Student: Before any substitution, which surface of the target does this nanobody cover? The target is a type III secretion system chaperone from Verrucomicrobium, possibly just one domain of it.
Target sequence: MTDSLSETVDAVCEEVGLSRPAPDGAGNFAFEVDGVPLRLSRIQDGKIVFAGIIGLADDLAQIRRQPLGVLLSDCLVLSGARFSKLATAESLCFEPGTRELFLWRRFDGELRSVSDGLAAIESLLNETSFWRQWLGAN
Starting nanobody sequence: QVQLVESGGGLVRTGGSLRLSCAASGSFLSTRPVKWYRQAPGLQREWIATIFIGAPDQYASSVEGRFTGSRENEETVYLYLNNLEPEDTAVYYCEVYSYLRSKSYWGQGTQVTVSS

Backbone model:
Amino acid sequence: MTDSLSETVDAVCEEVGLSRPAPDGAGNFAFEVDGVPLRLSRIQDGKIVFAGIIGLADDLAQIRRQPLGVLLSDCLVLSGARFSKLATAESLCFEPGTRELFLWRRFDGELRSVSDGLAAIESLLNETSFWRQWLGAN
Amino acid sequence: QVQLVESGGGLVRTGGSLRLSCAASGSFLSTRPVKWYRQAPGLQREWIATIFIGAPDQYASSVEGRFTGSRENEETVYLYLNNLEPEDTAVYYCEVYSYLRSKSYWGQGTQVTVSS
């Protein structure tokens, strides 16, 4: 079976003119497209996760001069308001261990095609860059 | 090949209004923020608005309260210019960025001229 994660990484890097990153010890990839950090991973049961990193939540709260709880509440309100206008597959998440705010999307196994992988990455880039711009992370 | 086309510019008197359009085929505009810029003669191109999808739009202080963006269909983004002043005279451009092509797409521009 062809490894659709590696194929998608290859295709993204070719499209954007990046050198292919080496996977980590677990076979995961981390790289940036025009300053937007991405992480592409395998998890248990052969599932694939694409994530776009918005930023460290504490830093974002400091930039916006507000407590973390208010930042997260504002993000949830905006996410809900956007749902009526924009159907996306990504979920907004906060990771308490790393304190990162990020978007992620899961696939139940190998991607159907490289084309589907590229489309998923472009959607993730658009949405992650929106959140980074809106929160002042750039 | 994606092409952006601005339209709706023209000559108006001070206090007048215009509606600018930025158009592209397919879902190119409906999946991305659209930025508006303007360039007055002899000046640098300046950002004036970012029209998001499902989030509050952003405006430069020089136009806030007078200019309003709108998304009325998948292929067109509008910028309503109200209470125009002579210093709003410029060529207006829309811009969209593609991450996978690492490239900004610009229209050819539409001229707005505000007479006193």

Tutor: Mostly a helical face. The target's E122, L125, N126, S129, F130 and Q133 lie along one helical stretch, with L118 just before them, R82 and L86 nearby, and D34 at the edge of a strand. So the surface mixes greasy patches with acidic and polar spots. On the binder, numbered sequentially, CDR1 offers R32 to E122, CDR2 sets F52 and A55 against F130, and CDR3 brings Y97 to D34, Y99 to L125 and S129, and L100 to L118, E122 and L125. Bear in mind that the structures and the effects on binding all come from a prediction model; they are reasonable guesses, not measurements.

Student: Start with CDR3. How does the Y99->E variant stack up against the current lead, here the starting design, on binding?

Tutor: Roughly level, by prediction, so the lead stays as it is. Y99 rests against the target's D34, V36, L125 and S129 and hydrogen-bonds to S129. E99 keeps the S129 bond and the L125 contact but loses D34 and V36. Perhaps the retained polar contact offsets the lost aromatic surface.

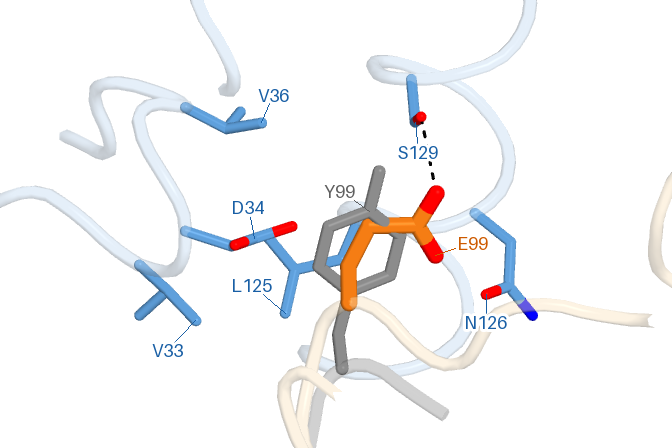
Y99->E near the target's D34, V36, L125 and S129, with the old side chain in gray, the new one in orange and target residues in blue. The close-ups each come from a single predicted structure, whose polar contacts are dashed; a bond that most other predictions lack is treated as absent in the text.

Student: Imagine a version that differs from the current lead only by T31->I, in CDR1. How would its affinity for the target compare?

Tutor: Comparable affinity is predicted, and the lead is unchanged. T31's backbone hydrogen-bonds to the target's N126. With I31 that bond is gone, leaving only light contact with E122, S123 and N126. The lost bond may simply count for little, with the greasier side chain making up some of the difference.

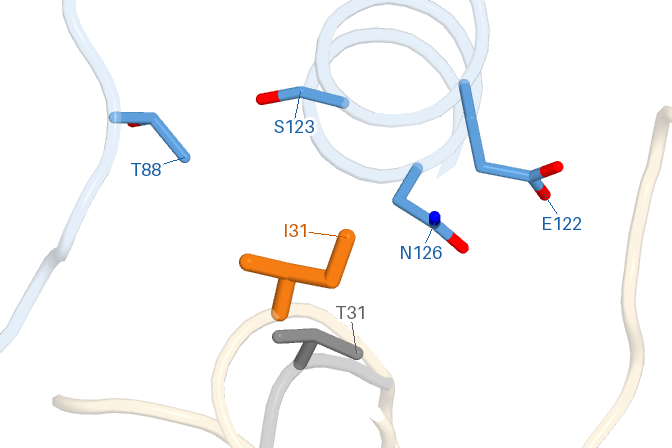
T31->I beside the target's E122, S123 and N126.

Student: Would F52->Y, in CDR2, be a step backward for this binder?

Tutor: No, a step forward: binding is predicted to improve, and Y52 joins the current lead. F52 lies against the target's F130 and Q133; Y52 keeps F130 but no longer packs against Q133. The contact list alone doesn't explain the gain. One possibility is that tyrosine keeps the aromatic ring for F130 while its hydroxyl better suits the polar surroundings.

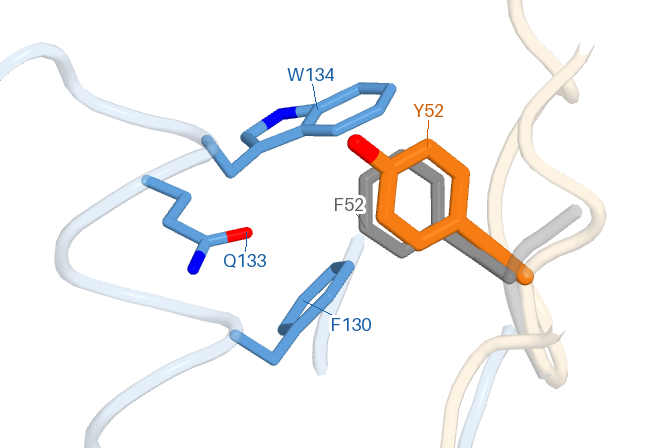
F52->Y facing the target's F130 and Q133.

Student: My supervisor asked me to check R32->K in CDR1. Is that version a better binder than the current lead?

Tutor: No, it's predicted to be a poorer binder, so R32 stays. Arginine forms a salt bridge with the target's E122, and K32 still forms one, with some packing against the same residue. Charge alone therefore doesn't settle it. Arginine's larger, flatter charged group may simply suit E122 better than lysine's compact one.

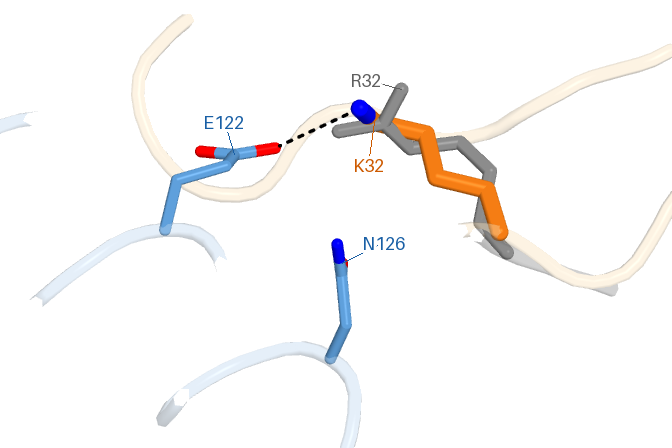
R32->K next to the target's E122 and N126.

Student: Near the end of CDR3, how does the S102->R variant compare with the current lead on binding?

Tutor: Ahead of it, according to the prediction, and R102 is carried forward. S102 makes only slight contact with the target's V16 and D34. R102 forms a salt bridge with D34, hydrogen-bonds to the backbone of V16 and lies against both. Placing a positive charge beside an acidic residue is a likely reason for the gain. Elsewhere, Y52 picks up a hydrogen bond to Q133, while Y97 loses its packing against D34.

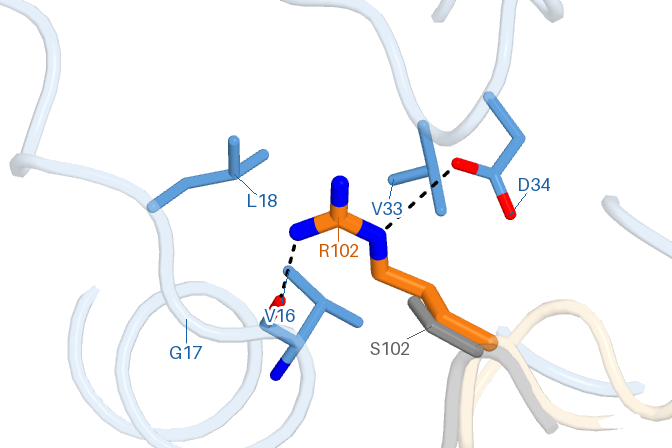
S102->R reaching the target's V16 and D34.

Student: Now take that lead and change only R102->V. How would the affinity compare?

Tutor: Much lower affinity is predicted, so R102 remains. V102 still touches the target's V16, but the salt bridge to D34 and the hydrogen bond to V16's backbone both disappear. Y97 regains its packing against D34, evidently without making up the loss. Valine is uncharged and can't replace what arginine offers D34.

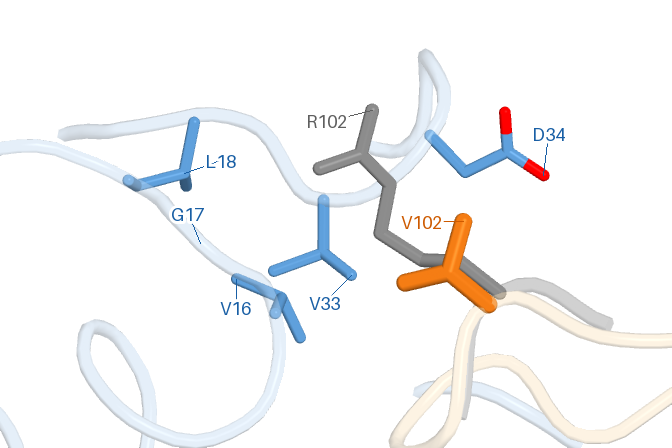
R102->V beside the target's V16 and D34.

Student: Would S98->V, also in CDR3, set this binder back?

Tutor: No, it's a predicted step forward, and V98 enters the current lead. The side chain itself only grazes the target's E122, as S98 does. The changes are next door: the backbones of Y99 and L100 both gain hydrogen bonds to E122, and Y99 packs against N126. Y99 loses V36, and R102 its packing against D34, though its salt bridge there remains. Valine may favor a loop shape that presents its neighbors well.

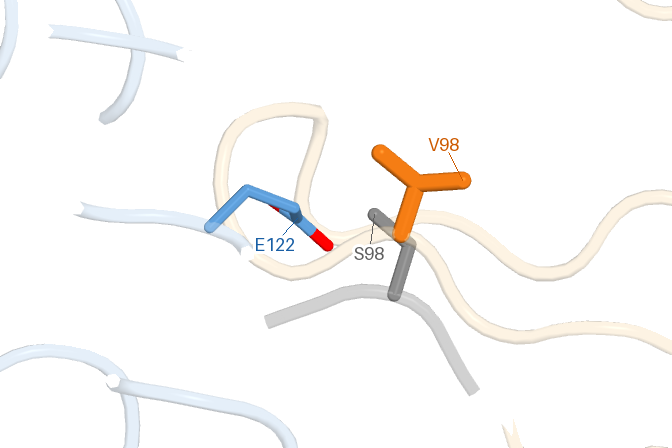
S98->V near the target's E122.

Student: And V98->N at the same position: is it a better binder than the current lead?

Tutor: No, a far poorer one, by prediction, so V98 stays. N98 does gain its own hydrogen bond to the target's E122, but the backbone bonds from Y99 and L100 to E122 vanish, along with Y99's contact with N126. One new polar contact seems a bad trade for that network. Asparagine lacks valine's branched, greasy shape, which may be what supports the loop.

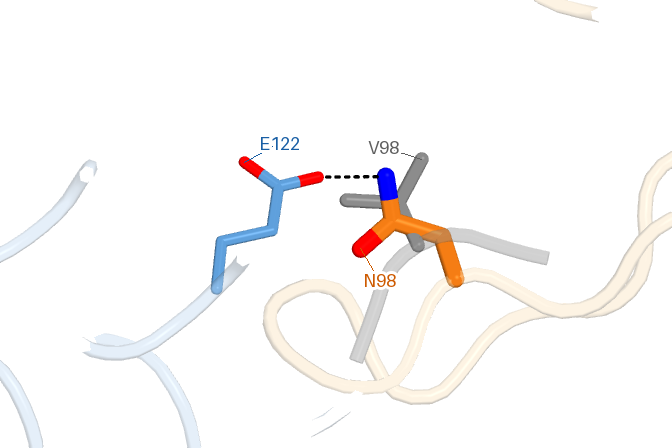
V98->N near the target's E122.

Student: Back to CDR2. How does the A55->I variant stack up against the current lead?

Tutor: Far behind it, the model predicts, and A55 is kept. Alanine sits against the target's F130. I55 touches F130 as well as L78 and W134, and R32 and L100 also gain packing, so the contacts would suggest an improvement. They don't explain the result. The larger side chain may be crowded at this spot, but that is only an inference.

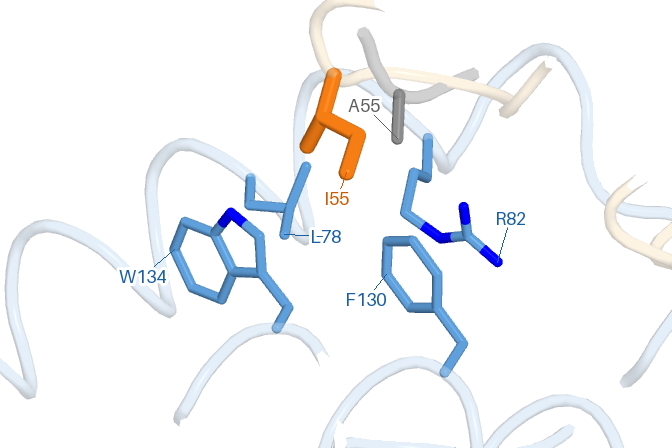
A55->I against the target's L78, F130 and W134.

Student: Picture the current lead with only R102->F. What happens to its affinity for the target?

Tutor: It is predicted to fall, so R102 stays. F102 packs more widely, against the target's V16, V33 and D34, and L100 gains contact with L125. What goes is the salt bridge to D34 and the hydrogen bond to V16's backbone. Extra aromatic surface apparently doesn't replace a positive charge beside D34.

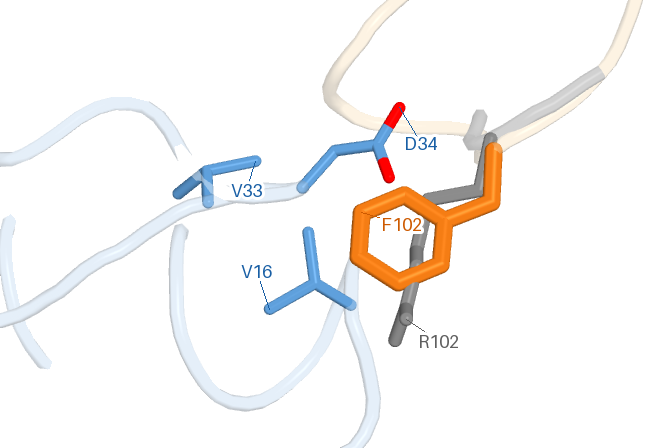
R102->F beside the target's V16, V33 and D34.

Student: Would L100->H, in the middle of CDR3, be a step backward?

Tutor: Yes, a large one: predicted binding worsens sharply, and L100 stays. Leucine nestles among the target's V12, L118, I121 and E122. H100 keeps the backbone hydrogen bond to E122 and adds one from its side chain, but its packing shifts to E15 alone. A polar ring is probably a poor substitute for leucine in such a greasy pocket.

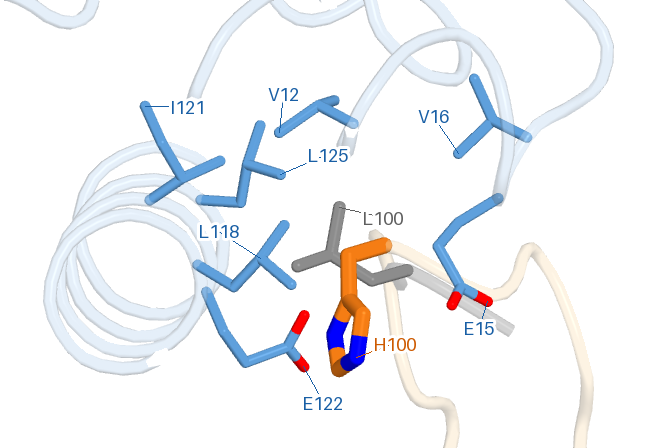
L100->H around the target's V12, E15, L118, I121 and E122.

Student: My supervisor also wonders about A55->R. Does it beat the current lead?

Tutor: No, it's predicted to be a much poorer binder, and A55 holds its place. R55 still lies against the target's F130, with no new partner for its charge. A long, charged side chain with nothing to pair with is a plausible burden here, and its bulk may add to the problem.

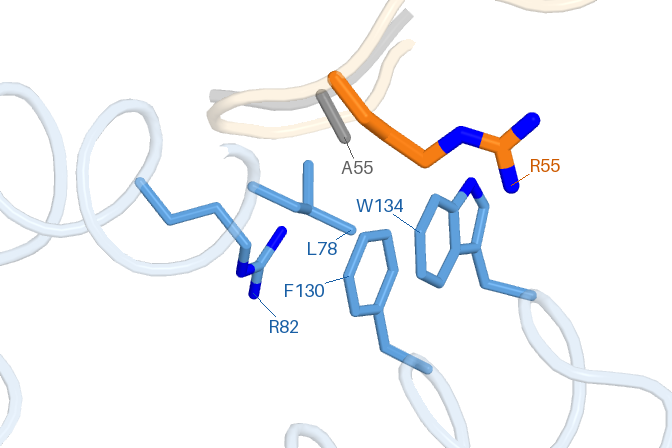
A55->R near the target's F130, with L78, R82 and W134 also drawn.

Student: How does Y97->E in CDR3 measure up against the current lead on binding?

Tutor: Far behind it, by prediction, so Y97 stays. Y97 hydrogen-bonds to the target's D34 and packs against it. For E97 the model can't place the interface with any confidence, so there are no new contacts to read. Bringing a negative charge towards the acidic D34 would be expected to repel.

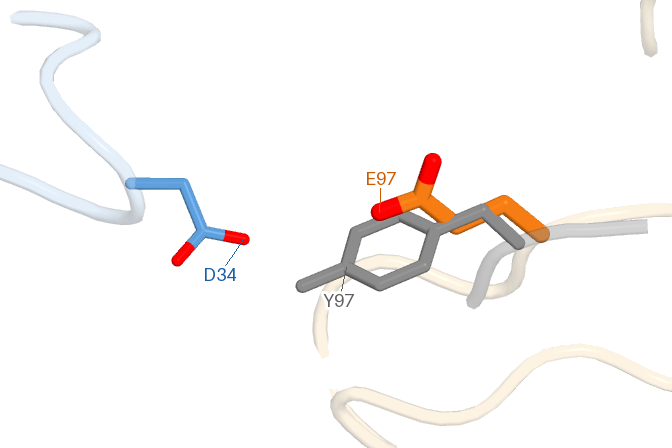
Y97->E facing the target's D34.

Student: If the current lead differed only by V98->I, how would its affinity compare?

Tutor: Roughly unchanged, the prediction says, so the lead keeps V98. Like valine, I98 makes only slight contact with the target's E122, and no neighboring contacts are noted as changing. Both side chains are greasy and branched close to the backbone, which probably explains why they are interchangeable here.

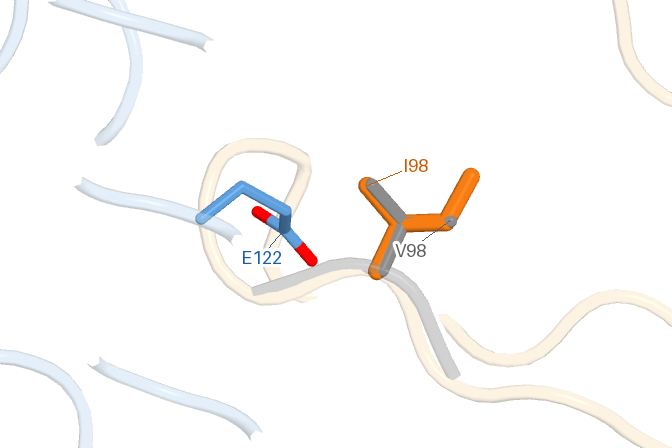
V98->I near the target's E122.

Student: Would Y97->H be a setback for this binder?

Tutor: Yes, predicted binding worsens, and Y97 stays. H97 keeps the hydrogen bond to the target's D34 but loses the packing against it, although R102 now packs there instead. Histidine's smaller ring may cover D34 less well than tyrosine's.

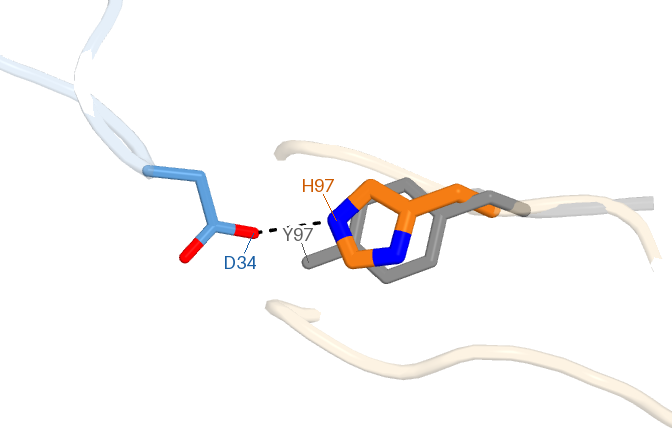
Y97->H facing the target's D34.

Student: Is the L100->F version a better binder than the current lead?

Tutor: No, it's a far poorer one in the prediction, so L100 stays. F100 touches plenty of greasy surface on the target: V16, L118, I121 and L125, plus E122. Yet its backbone hydrogen bond to E122 is lost, as is Y99's, and Y99 swaps N126 for V36. The bulkier ring perhaps fits only by shifting the loop.

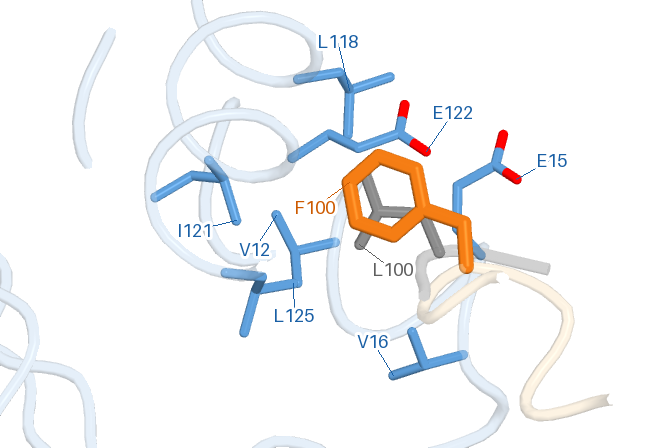
L100->F among the target's V16, L118, I121, E122 and L125.

Student: In CDR2, how does the I53->L variant compare with the current lead?

Tutor: Behind it, by prediction, so I53 is kept. The contacts don't say why. L53 keeps the backbone hydrogen bond to the target's R82 and the packing against K85 and L86. T31 even gains contact with L86, and the binder's E72 a salt bridge with K85. The two side chains are equally greasy but branch at different points, so shape may matter.

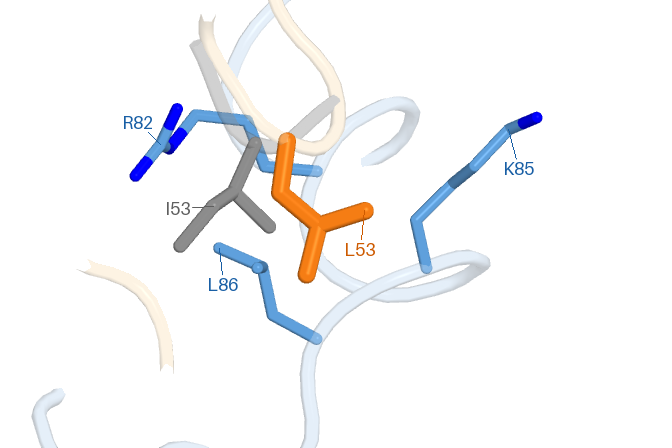
I53->L beside the target's R82, K85 and L86.

Student: So which design comes out on top overall?

Tutor: The one carrying F52->Y + S102->R + S98->V, predicted to bind far better than the starting design.
Best design sequence: QVQLVESGGGLVRTGGSLRLSCAASGSFLSTRPVKWYRQAPGLQREWIATIYIGAPDQYASSVEGRFTGSRENEETVYLYLNNLEPEDTAVYYCEVYVYLRRKSYWGQGTQVTVSS

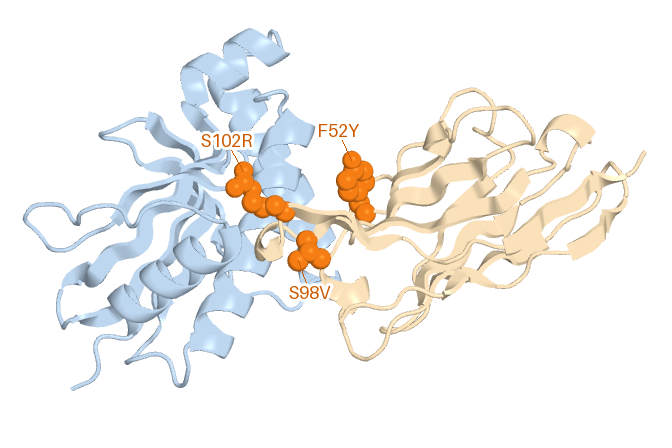
The whole complex, target in pale blue and binder in pale orange, with the side chains that differ from the start as orange spheres.

Student: What, then, does this target want from a binder?

Tutor: The predictions favor a CDR3 that meets both greasy and acidic surface. At 100 they favor leucine, set among V12, L118 and I121; histidine and phenylalanine both cost a great deal. At 102 they favor arginine for D34, over serine, valine or phenylalanine. At 97 tyrosine suits D34 better than histidine, and glutamate is best avoided. At 98 valine or isoleucine serves, seemingly by helping neighboring backbones reach E122, while asparagine does not.

In CDR1, arginine at 32 is preferred to lysine for E122. In CDR2, tyrosine at 52 edges out phenylalanine against F130, isoleucine at 53 is preferred to leucine, and 55 is best left as small alanine, since isoleucine and arginine both fare badly. Positions 31 and 99 look more forgiving, though each was tried with only one replacement, and in the starting design.

The broader caution is that added contacts don't guarantee better predicted binding: I55, F102 and N98 all gain some and still fall behind. Look for charge that complements the target's acidic residues, greasy side chains that fit without crowding, and a CDR3 shape that keeps its backbone bonds to E122.